# A nanobody against a DUF6894 domain-containing protein

Target, a DUF6894 domain-containing protein from Hyphomicrobiales: MPRYYFNIDDGRRLLRDEDGTEFATEEAMRADASRLLPEIARDEIRGEGTRELSLAVRDEAGRDVFAARLAFTAEGPAPSDPSG

Starting nanobody, numbered sequentially rather than by an antibody scheme: QVQLVESGGGLVQAGGSLRLSCAASGSFGIIIKMGWYRQAPGKQRELVAAILNGGDINYADSVKGRFTISRDNAKNTVYLQMNSLKPGDTAVYYCNLKIYRSGDFFNYWGQGTQVTVSS

Backbone model:
């Protein structure tokens, strides 16, 4: 069963997937990667400014076979001056 | 800290059935994969069945149609129902949990449970 390696860049560091995960097809791998990245973002994003998460998938030959990116931006007015 | 507790292995005649269970405890973050691998003497450890993030299920071709994996999310327990067992299914079966937590991947393995299928 083919194995794929999910590497995640959270803007601060690159996380390498040393073990990989087996998938019967590329379609199954892409579906799983596409669910995983938002779930990581849910745990990692804490309402701060701009955050970008990217996921790059390599096969056992080291070829890039899929990538996904998720960007989050939180905006709001500056805090009001209590004297005014 | 994660602990995996396996049970259900044993000796069975060919054509018989066994049910393995693996209870996971501790702090998991995001569960990427939970399932079963096996290793027969002199062979490499191989995937048997796994439940992926989002609920998709993989089976090795050699067990498809005979083995069924399921998960009880409330108990963080995965089960492997093994039917129509063959002598070639004889192996140590290992529970596996792969997680993402705090910016890292972690891969946990149980101690293994012996399954022996006699002819």
């Amino acid at each position: 069963m083919p194995r794929y390696y999910f590497n995640i860049d959270d803007g601060r560091r690159l996380l390498r997937d040393e073990d990989g995960t087996e998938f019967a097809t590329e379609e199954a791998m892409r579906a799983d990667a596409s669910r995983l990245l938002p779930e990581i973002a849910r745990d990692e994003i804490r309402g701060e400014g701009t955050r970008e998460l990217s996921l790059a998938v390599r096969d056992e030959a080291g070829r890039d076979v899929f990538a996904a990116r998720l960007a989050f931006t939180a905006e709001g007015p500056a805090p009001s001056d209590p004297s005014g | 800290q994660v602990q995996l507790v396996e049970s259900g292995g044993g000796l069975v005649q060919a054509g018989g059935s066994l049910r393995l269970s693996c209870a996971a405890s501790g702090s998991f973050g995001i569960i990427i994969k939970m399932g079963w691998y096996r290793q027969a003497p002199g062979k490499q450890r191989e995937l048997v069945a796994a439940i992926l993030n989002g609920g998709d299920i993989n089976y090795a071709d050699s067990v498809k149609g005979r083995f069924t994996i399921s998960r009880d999310n409330a108990k963080n327990t995965v089960y492997l129902q093994m039917n129509s067992l063959k002598p070639g299914d004889t192996a140590v079966y290992y529970c596996n949990l792969k997680i993402y937590r705090s910016g890292d991947f972690f891969n946990y393995w149980g101690q293994g449970t012996q399954v022996t299928v006699s002819s």

Every structure and binding outcome here is a computational prediction, not a measurement.

## CDR2 and the target's Glu22 loop

Problem: Trial 1 makes the swaps G54A and N58V in the binder's CDR2. Gly54 grazes the target's Arg35, while Asn58 rests on its Met1 and hydrogen-bonds to its Glu22 backbone. Explain briefly how the pair changes predicted binding.

Solution: It greatly boosts predicted binding, and both swaps enter the running best. Ala54 packs against the target's helical Asp32 and forms a backbone hydrogen bond to it, while Val58 keeps only the Met1 contact. Closer seating against the helix may explain the gain, though neither swap is tested alone.

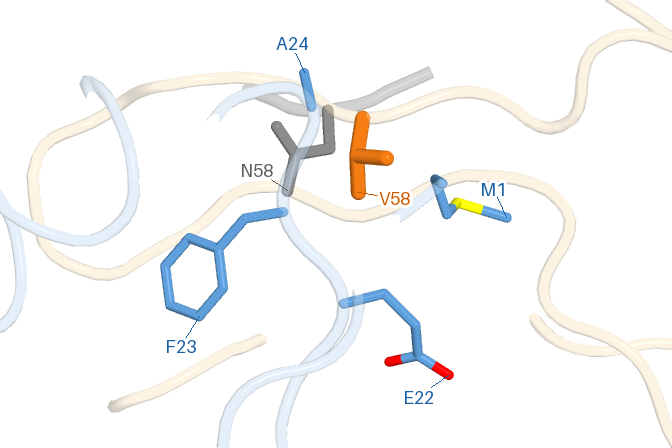
N58V, old side chain gray and new orange, with the target's Met1, Glu22, Phe23 and Ala24 in blue. Each close-up shows one of several predicted models, with close polar atoms joined by dashes; the description keeps to bonds found in a majority of the models.

Problem: Trial 2 combines K33S in CDR1 with S102G in CDR3. Lys33 forms a salt bridge with the target's Glu22, and Ser102 brushes its Arg13 and Glu44. Assess whether this damages modelled binding.

Solution: It does; modelled binding suffers badly, and the running best stays. Ser33 only skims the target's Thr21, and Gly102 its Glu44. Short, uncharged serine cannot replace the salt bridge, a plausible cost, and glycine may also loosen CDR3.

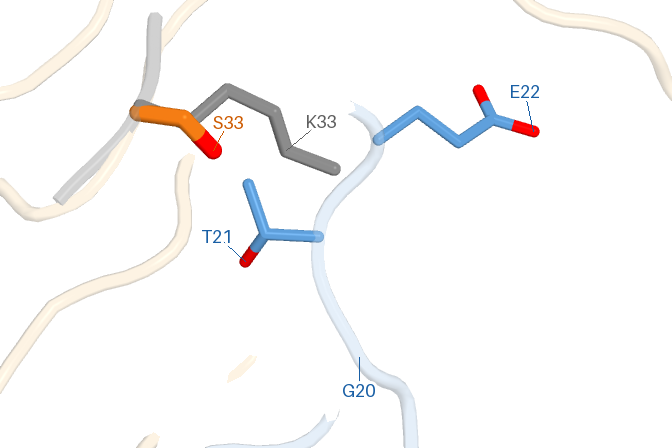
K33S beside the target's Gly20, Thr21 and Glu22.

## The hydrophobic patch and its charged rim

Problem: Trial 3 pairs I30T in CDR1 with Y100D in CDR3. Ile30 lies against the target's helical Leu36, Glu39 and Ile40, and Tyr100 covers its Ile8, Leu15 and Ile40. Is this variant expected to keep, gain or lose binding?

Solution: It is likely to lose a great deal. No reliable bound arrangement emerges, so new contacts are unknown. Both swaps put smaller, more polar groups over hydrophobic surface, which probably makes burial less favorable.

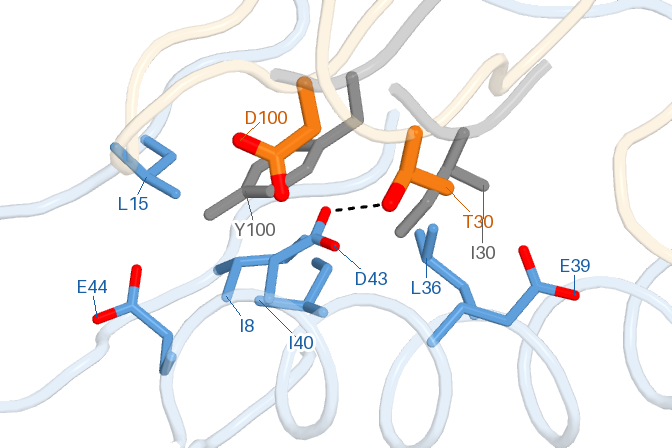
Y100D and I30T with the target's Ile8, Leu15, Leu36, Glu39 and Ile40.

Problem: Trial 4 tries I30V and Y100N, replacing the same two binder residues that meet over the target's Ile40. How would this change predicted engagement?

Solution: It sharply weakens predicted engagement. Val30 loses the target's Leu36, and Asn100 retains only Ile40, letting go of Ile8 and Leu15. The shorter side chains seem to leave the patch poorly covered.

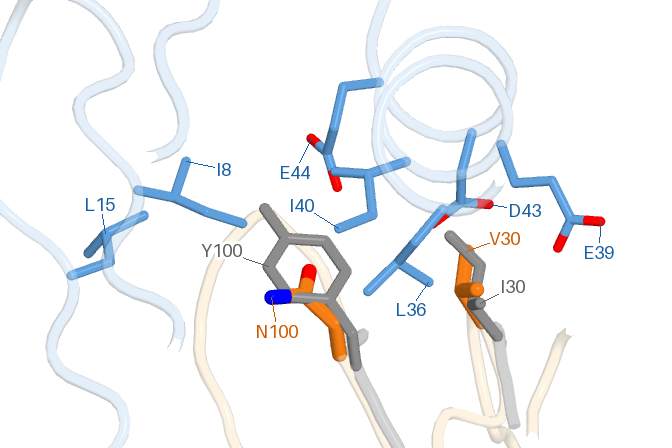
I30V and Y100N among the target's Ile8, Leu15, Leu36, Glu39 and Ile40.

Problem: Trial 5 introduces K33F and, in CDR2, N53G. Lys33 pairs with the target's Glu22, while Asn53 hydrogen-bonds to its Arg35 and Glu39 and, through the backbone, Asp32. Does the variant show enhanced predicted affinity over the running best?

Solution: No, predicted affinity is greatly diminished, and the complex cannot be modelled with confidence. Phenylalanine offers no charge and glycine no side chain, so the charged rim presumably loses partners in two places.

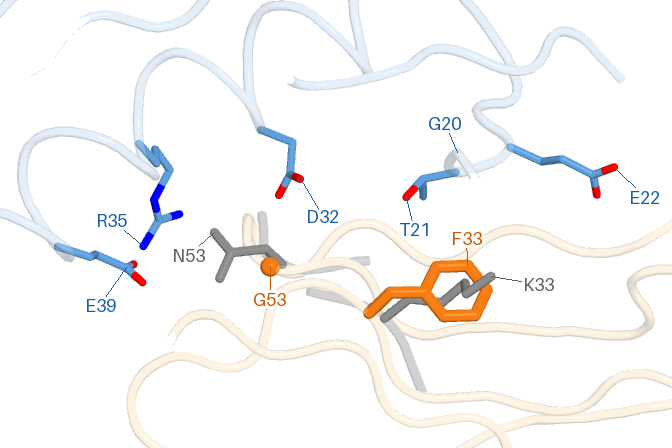
N53G and K33F with the target's Glu22, Asp32, Arg35 and Glu39.

## Where CDR2 and CDR3 meet the target's loops

Problem: Trial 6 places G103I and N107K in CDR3. The Gly103 backbone hydrogen-bonds to the target's Arg13, and Asn107 to its Asp19. Does this make the modelled association less stable?

Solution: Yes, the modelled association becomes less stable. Ile103 trades its hydrogen bond for packing on the target's Asp10, Arg13 and Leu15, and Lys107 forms a salt bridge with Asp19. These look useful, so the contacts do not explain the decline.

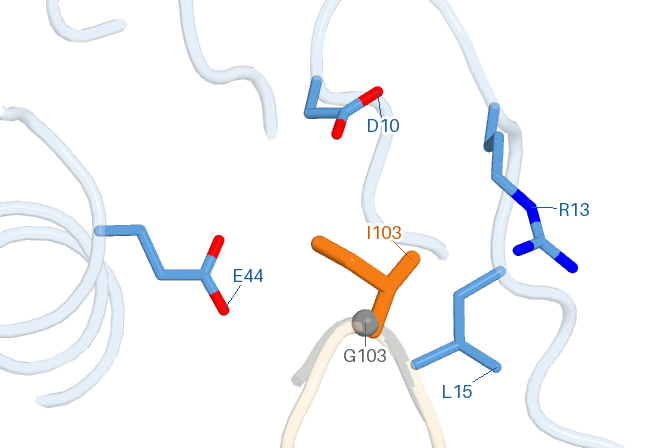
G103I near the target's Asp10, Arg13, Leu15 and Glu44.

Problem: Trial 7 puts L52H and N53Y into CDR2. Leu52 leans on the target's Phe23, and Asn53 hydrogen-bonds to its Asp32, Arg35 and Glu39. Explain briefly what this does to predicted binding.

Solution: It leaves predicted binding about as is, and neither swap is kept. His52 holds Phe23 and adds the target's Thr21 and a hydrogen bond to its Glu22 backbone. Tyr53 keeps the Asp32 bond but otherwise packs along the helix, while the binder's Lys33 exchanges its salt bridge for a hydrogen bond to the target's Thr21. Gains and losses apparently cancel.

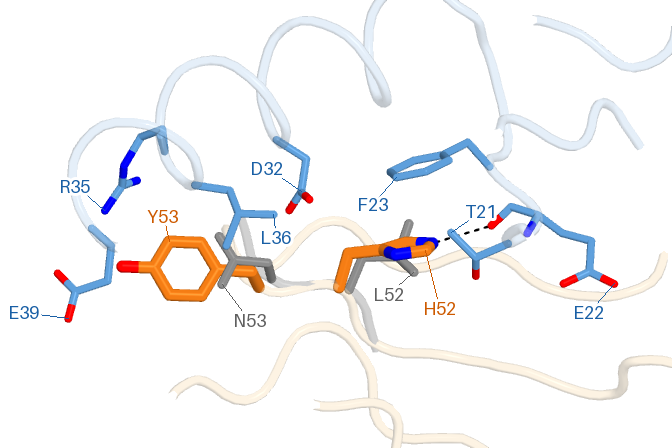
N53Y and L52H with the target's Thr21, Glu22, Phe23, Arg35 and Glu39.

Problem: Trial 8 joins L52G to D104E in CDR3. Leu52 contacts the target's Phe23, and Asp104 forms a salt bridge with its Arg13. Assess whether this harms predicted binding.

Solution: It does; predicted binding suffers heavily. Glu104 preserves the salt bridge, but Gly52 leaves Phe23 and hardly reaches the target's Asp32. Uncovering that aromatic ring is the likelier cause.

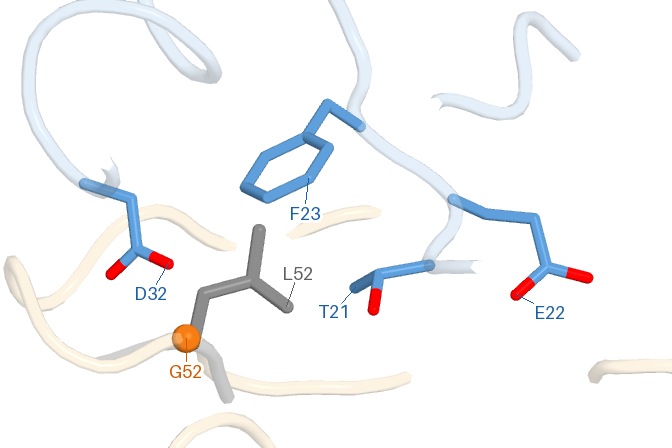
L52G beside the target's Thr21, Glu22, Phe23 and Asp32.

Problem: Trial 9 makes Y100F and N107H. Tyr100 sits on the target's Ile8, Leu15 and Ile40, and Asn107 hydrogen-bonds to its Asp19. Should we expect binding to be kept, gained or lost?

Solution: Expect a large loss. Phe100 keeps the packing and His107 the hydrogen bond, so the contacts explain little. The missing hydroxyl may matter, since Tyr100 hydrogen-bonds to the target's Glu44 in the starting model, but position 107 could also be responsible.

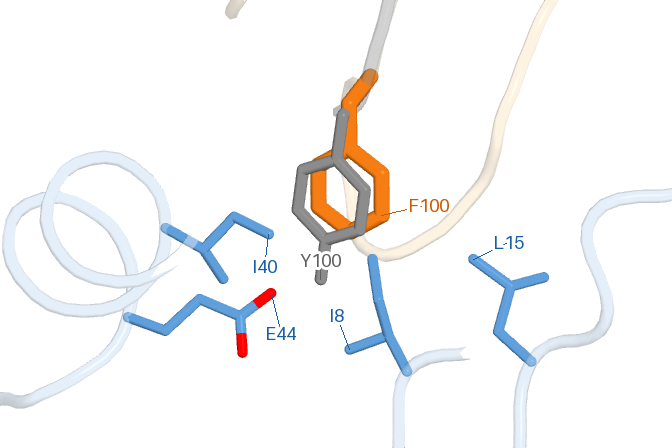
Y100F among the target's Ile8, Leu15, Ile40 and Glu44.

## The helical face and its surroundings

Problem: Trial 10 combines I32V in CDR1 with L52E. Ile32 rests on the target's Leu36, and Leu52 on its Phe23. How would the pair change modelled engagement?

Solution: Modelled engagement becomes much weaker. Val32 falls short of Leu36 and merely brushes the target's Thr21. Glu52 still meets Phe23, but probably pays for bringing negative charge to a nonpolar contact on an acidic surface.

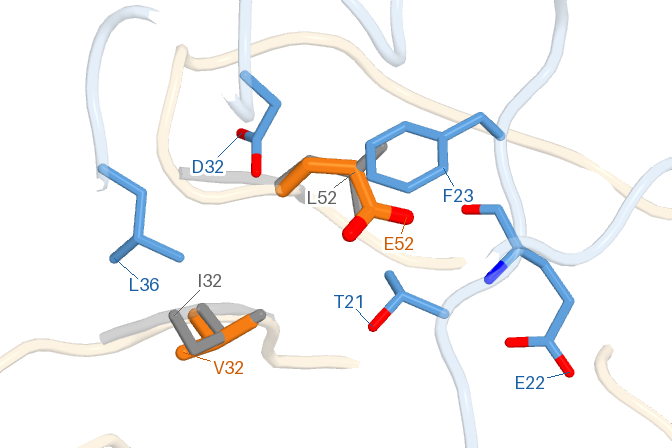
L52E and I32V with the target's Glu22, Phe23, Asp32 and Leu36.

Problem: Trial 11 tries I30L and N53K. Ile30 touches the target's Leu36, Glu39 and Ile40, and Asn53 hydrogen-bonds to its Asp32, Arg35 and Glu39. Is predicted affinity enhanced over the running best?

Solution: No, predicted affinity is diminished. Leu30 loses Leu36, while Lys53 gains a salt bridge with Glu39 but also lies against the positive Arg35. Leucine's different branching or those neighboring like charges may outweigh the new bridge.

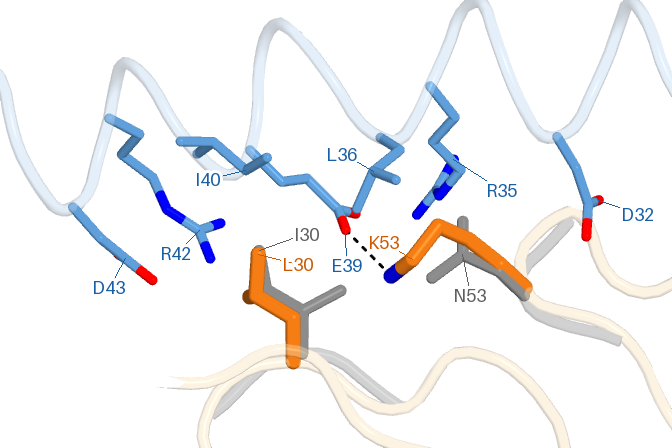
I30L and N53K along the target's Asp32, Arg35, Leu36, Glu39 and Ile40.

Problem: Trial 12 pairs Y59W in CDR2 with Y100S. Tyr59 scarcely meets the target's Met1, while Tyr100 spans its Ile8, Leu15 and Ile40. Does the computed association become less stable?

Solution: Yes, the computed association is far less stable, with no dependable placement of the binder. Serine is probably too small and polar for the hydrophobic patch, although tryptophan's share is unknown.

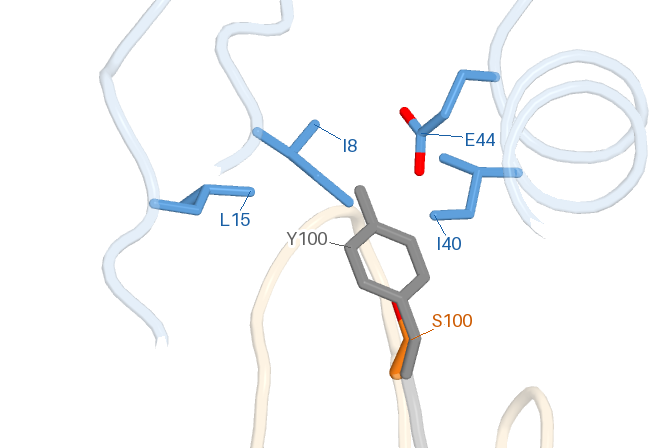
Y100S with the target's Ile8, Leu15, Ile40 and Glu44.

Problem: Trial 13 makes I30L and I32V in CDR1. Both isoleucines touch the target's Leu36, and Ile30 also meets its Glu39 and Ile40. Explain briefly how these swaps change predicted binding.

Solution: They severely erode predicted binding. Leu30 misses Ile40, Val32 only grazes Leu36 and Thr21, and the binder's Asn53 loses its hydrogen bonds to the target's Arg35 and Glu39. Side-chain shape, beyond hydrophobicity alone, seems to set the fit against this helix.

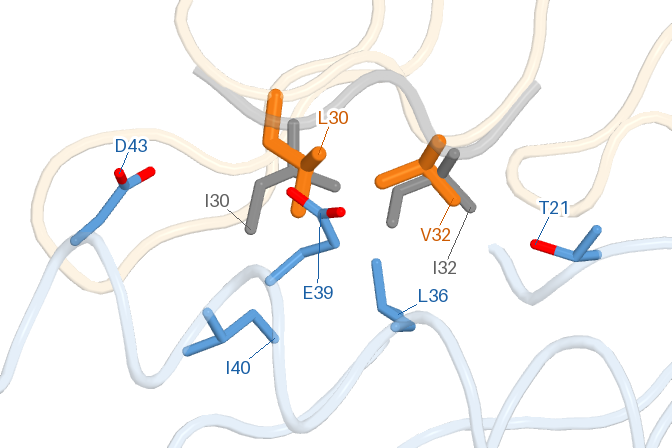
I30L and I32V beside the target's Thr21, Leu36, Glu39 and Ile40.

Problem: Trial 14 introduces V58M and Y100K. Val58 contacts the target's Met1, and Tyr100 its Ile8, Leu15 and Ile40. Assess whether this damages predicted binding.

Solution: It does; predicted binding drops steeply, and no trustworthy complex emerges. Lysine is long, but charged and flexible, and likely a poor substitute for a flat ring. Methionine's effect cannot be separated.

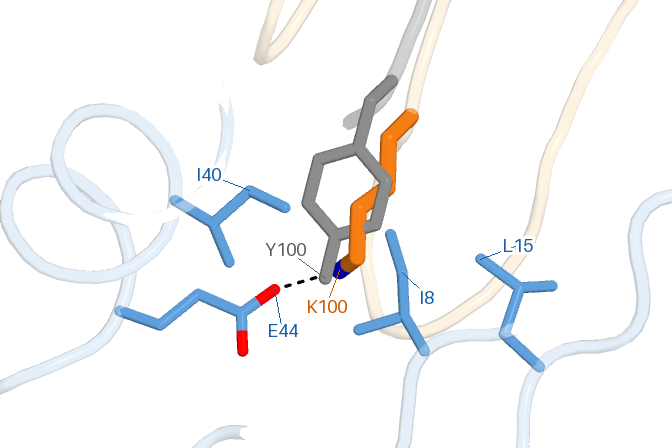
Y100K with the target's Ile8, Leu15, Ile40 and Glu44.

Problem: Trial 15 combines I30V with F105N in CDR3. Ile30 lies on the target's Leu36, Glu39 and Ile40, and Phe105 on its Ile8, Leu15 and Asp17. Is the variant expected to keep, gain or lose binding?

Solution: It is likely to lose substantially. Val30 exchanges Leu36 for the target's Asp43, and Asn105 makes only glancing contact with its Leu15 and Arg16. Losing the ring probably exposes hydrophobic surface, though both valine variants at position 30 fare poorly too.

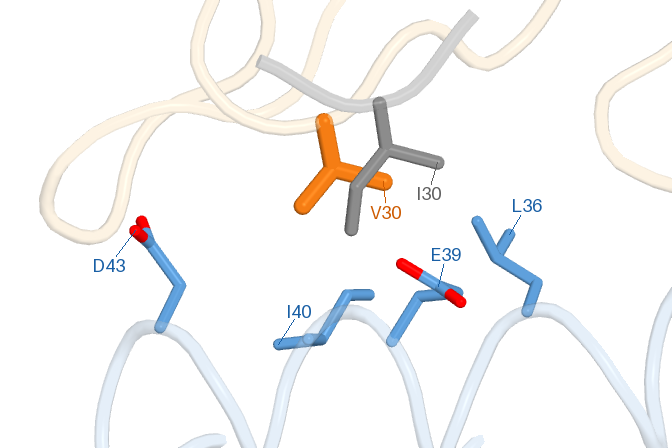
I30V against the target's Leu36, Glu39, Ile40 and Asp43.

## Around the target's Leu15 and Glu22

Problem: Trial 16 places G103F and F105Y in CDR3. The Gly103 backbone hydrogen-bonds to the target's Arg13, and Phe105 covers its Ile8, Leu15 and Asp17. How would this change predicted engagement?

Solution: It strengthens predicted engagement, and both swaps join the running best. Phe103 spreads over the target's Ile8, Asp10, Arg13, Leu14 and Leu15, and its backbone now bonds to Glu44. Tyr105 lies along the target's Leu15, Arg16 and Asp17 and hydrogen-bonds to the backbone of Phe6 in a strand. Together, the rings plausibly bury more surface while adding polar anchors.

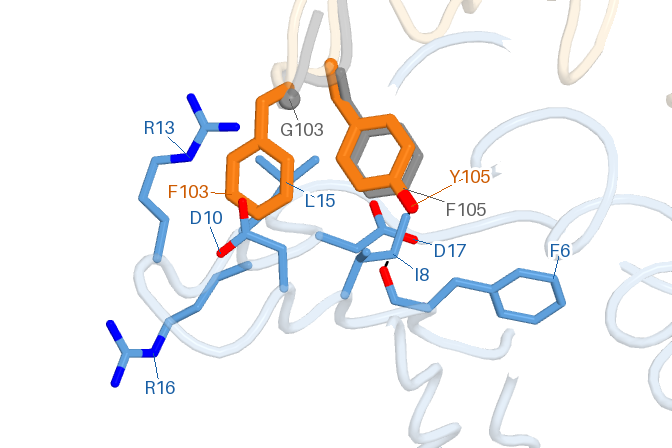
F105Y and G103F among the target's Phe6, Ile8, Asp10, Arg13, Leu15 and Asp17.

Problem: Trial 17 makes I32L and K33S in CDR1. Ile32 touches the target's Leu36, and Lys33 pairs with its Glu22. Does this enhance predicted affinity over the running best?

Solution: No, predicted affinity is diminished. Leu32 still reaches Leu36, but Ser33 has no lasting contact. As in trial 2, the likely cost is a lost polar link to the Glu22 loop.

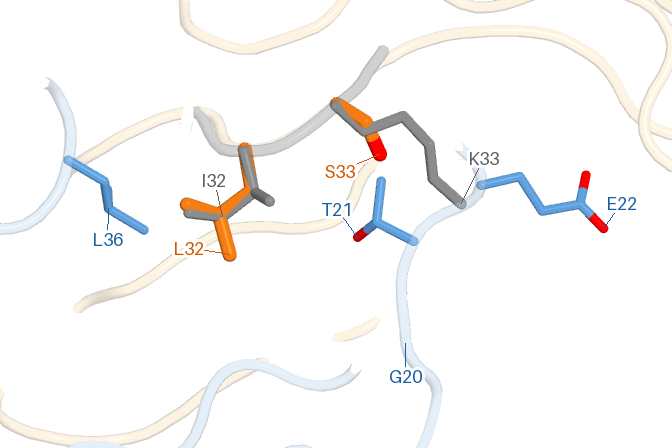
I32L and K33S with the target's Gly20, Thr21, Glu22 and Leu36.

Problem: Trial 18 tries F103R and Y105L. Phe103 covers the target's Ile8 and the loop around its Arg13, while Tyr105 lines its Leu15 to Asp17 and bonds to its Phe6 backbone. Does this make the modelled association less stable?

Solution: Yes, the modelled association is much less stable. Arg103 forms a salt bridge with the target's Glu44 but abandons the hydrophobic patch and approaches its Arg12 and Arg51. Leu105 keeps Leu15 and Asp17 but cannot bond to Phe6. Lost packing and charge repulsion probably both contribute.

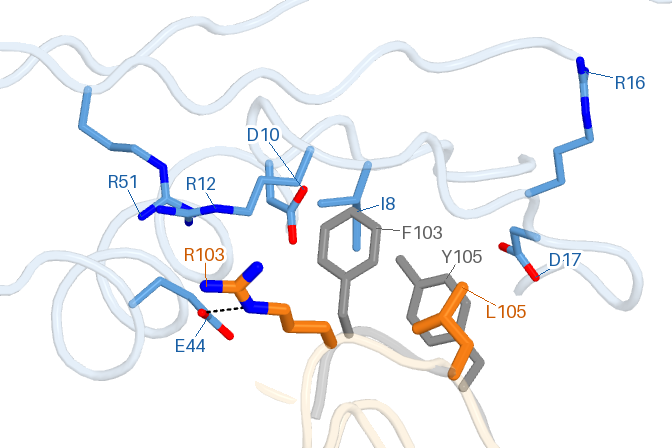
F103R and Y105L with the target's Ile8, Arg12, Asp17, Glu44 and Arg51.

Problem: Trial 19 pairs L52H with D104Q. Leu52 rests on the target's Phe23, and Asp104 now only skims its Leu15. Explain briefly how this changes predicted binding.

Solution: It leaves predicted binding essentially as is, so the running best stands. His52 again keeps Phe23, adding the target's Thr21 and a bond to its Glu22 backbone, while Gln104 stays peripheral. Histidine appears to be a fair substitute for leucine here.

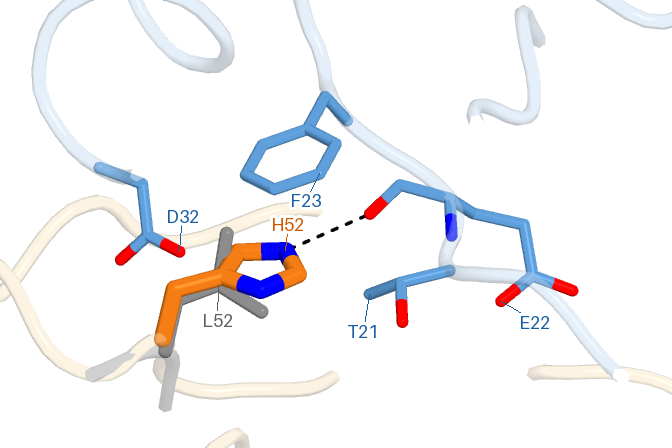
L52H beside the target's Thr21, Glu22, Phe23 and Asp32.

## What this target wants from a binder

The best design comes from trial 16 and carries G54A, N58V, G103F and F105Y. Its interface is confidently modelled, and it is predicted to bind far better than the start.

Final nanobody: QVQLVESGGGLVQAGGSLRLSCAASGSFGIIIKMGWYRQAPGKQRELVAAILNAGDIVYADSVKGRFTISRDNAKNTVYLQMNSLKPGDTAVYYCNLKIYRSFDYFNYWGQGTQVTVSS

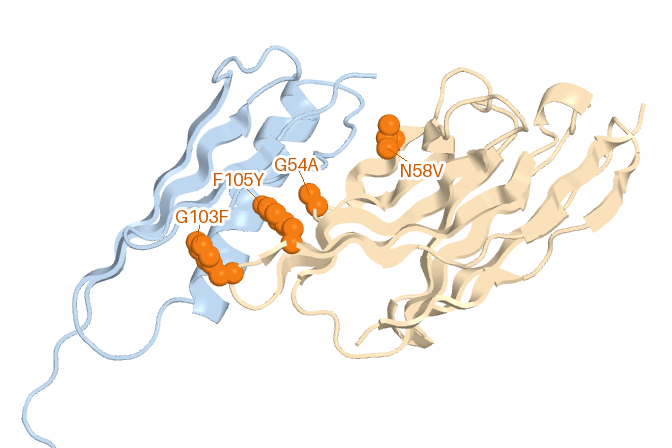
The whole final complex, with the target pale blue, the binder pale orange and side chains that differ from the start as orange spheres.

The predictions favor aromatic CDR3 side chains over the target's Ile8, Leu15 and Ile40: tyrosine at binder positions 100 and 105, and phenylalanine at 103. Every variant replacing Tyr100 does far worse. In CDR1 they favor isoleucine at 30 and 32 against the target's helix. In CDR2 they favor leucine or histidine at 52 over the target's Phe23, asparagine or possibly tyrosine at 53, and compact Ala54 and Val58.

The favored design also supplies polar partners for the target's acidic loop, with binder Lys33 and Tyr37 at Glu22, Lys98 at Asp17, and Asn107 at Asp19. Of these, Tyr37 and Lys98 are untested.

The predictions discourage small or charged side chains on the hydrophobic contacts, serine or phenylalanine at binder position 33, and positive charge near the target's arginines. No variant that swaps in a new salt bridge comes out ahead. Because all swaps come in pairs, these preferences for individual positions remain inferences.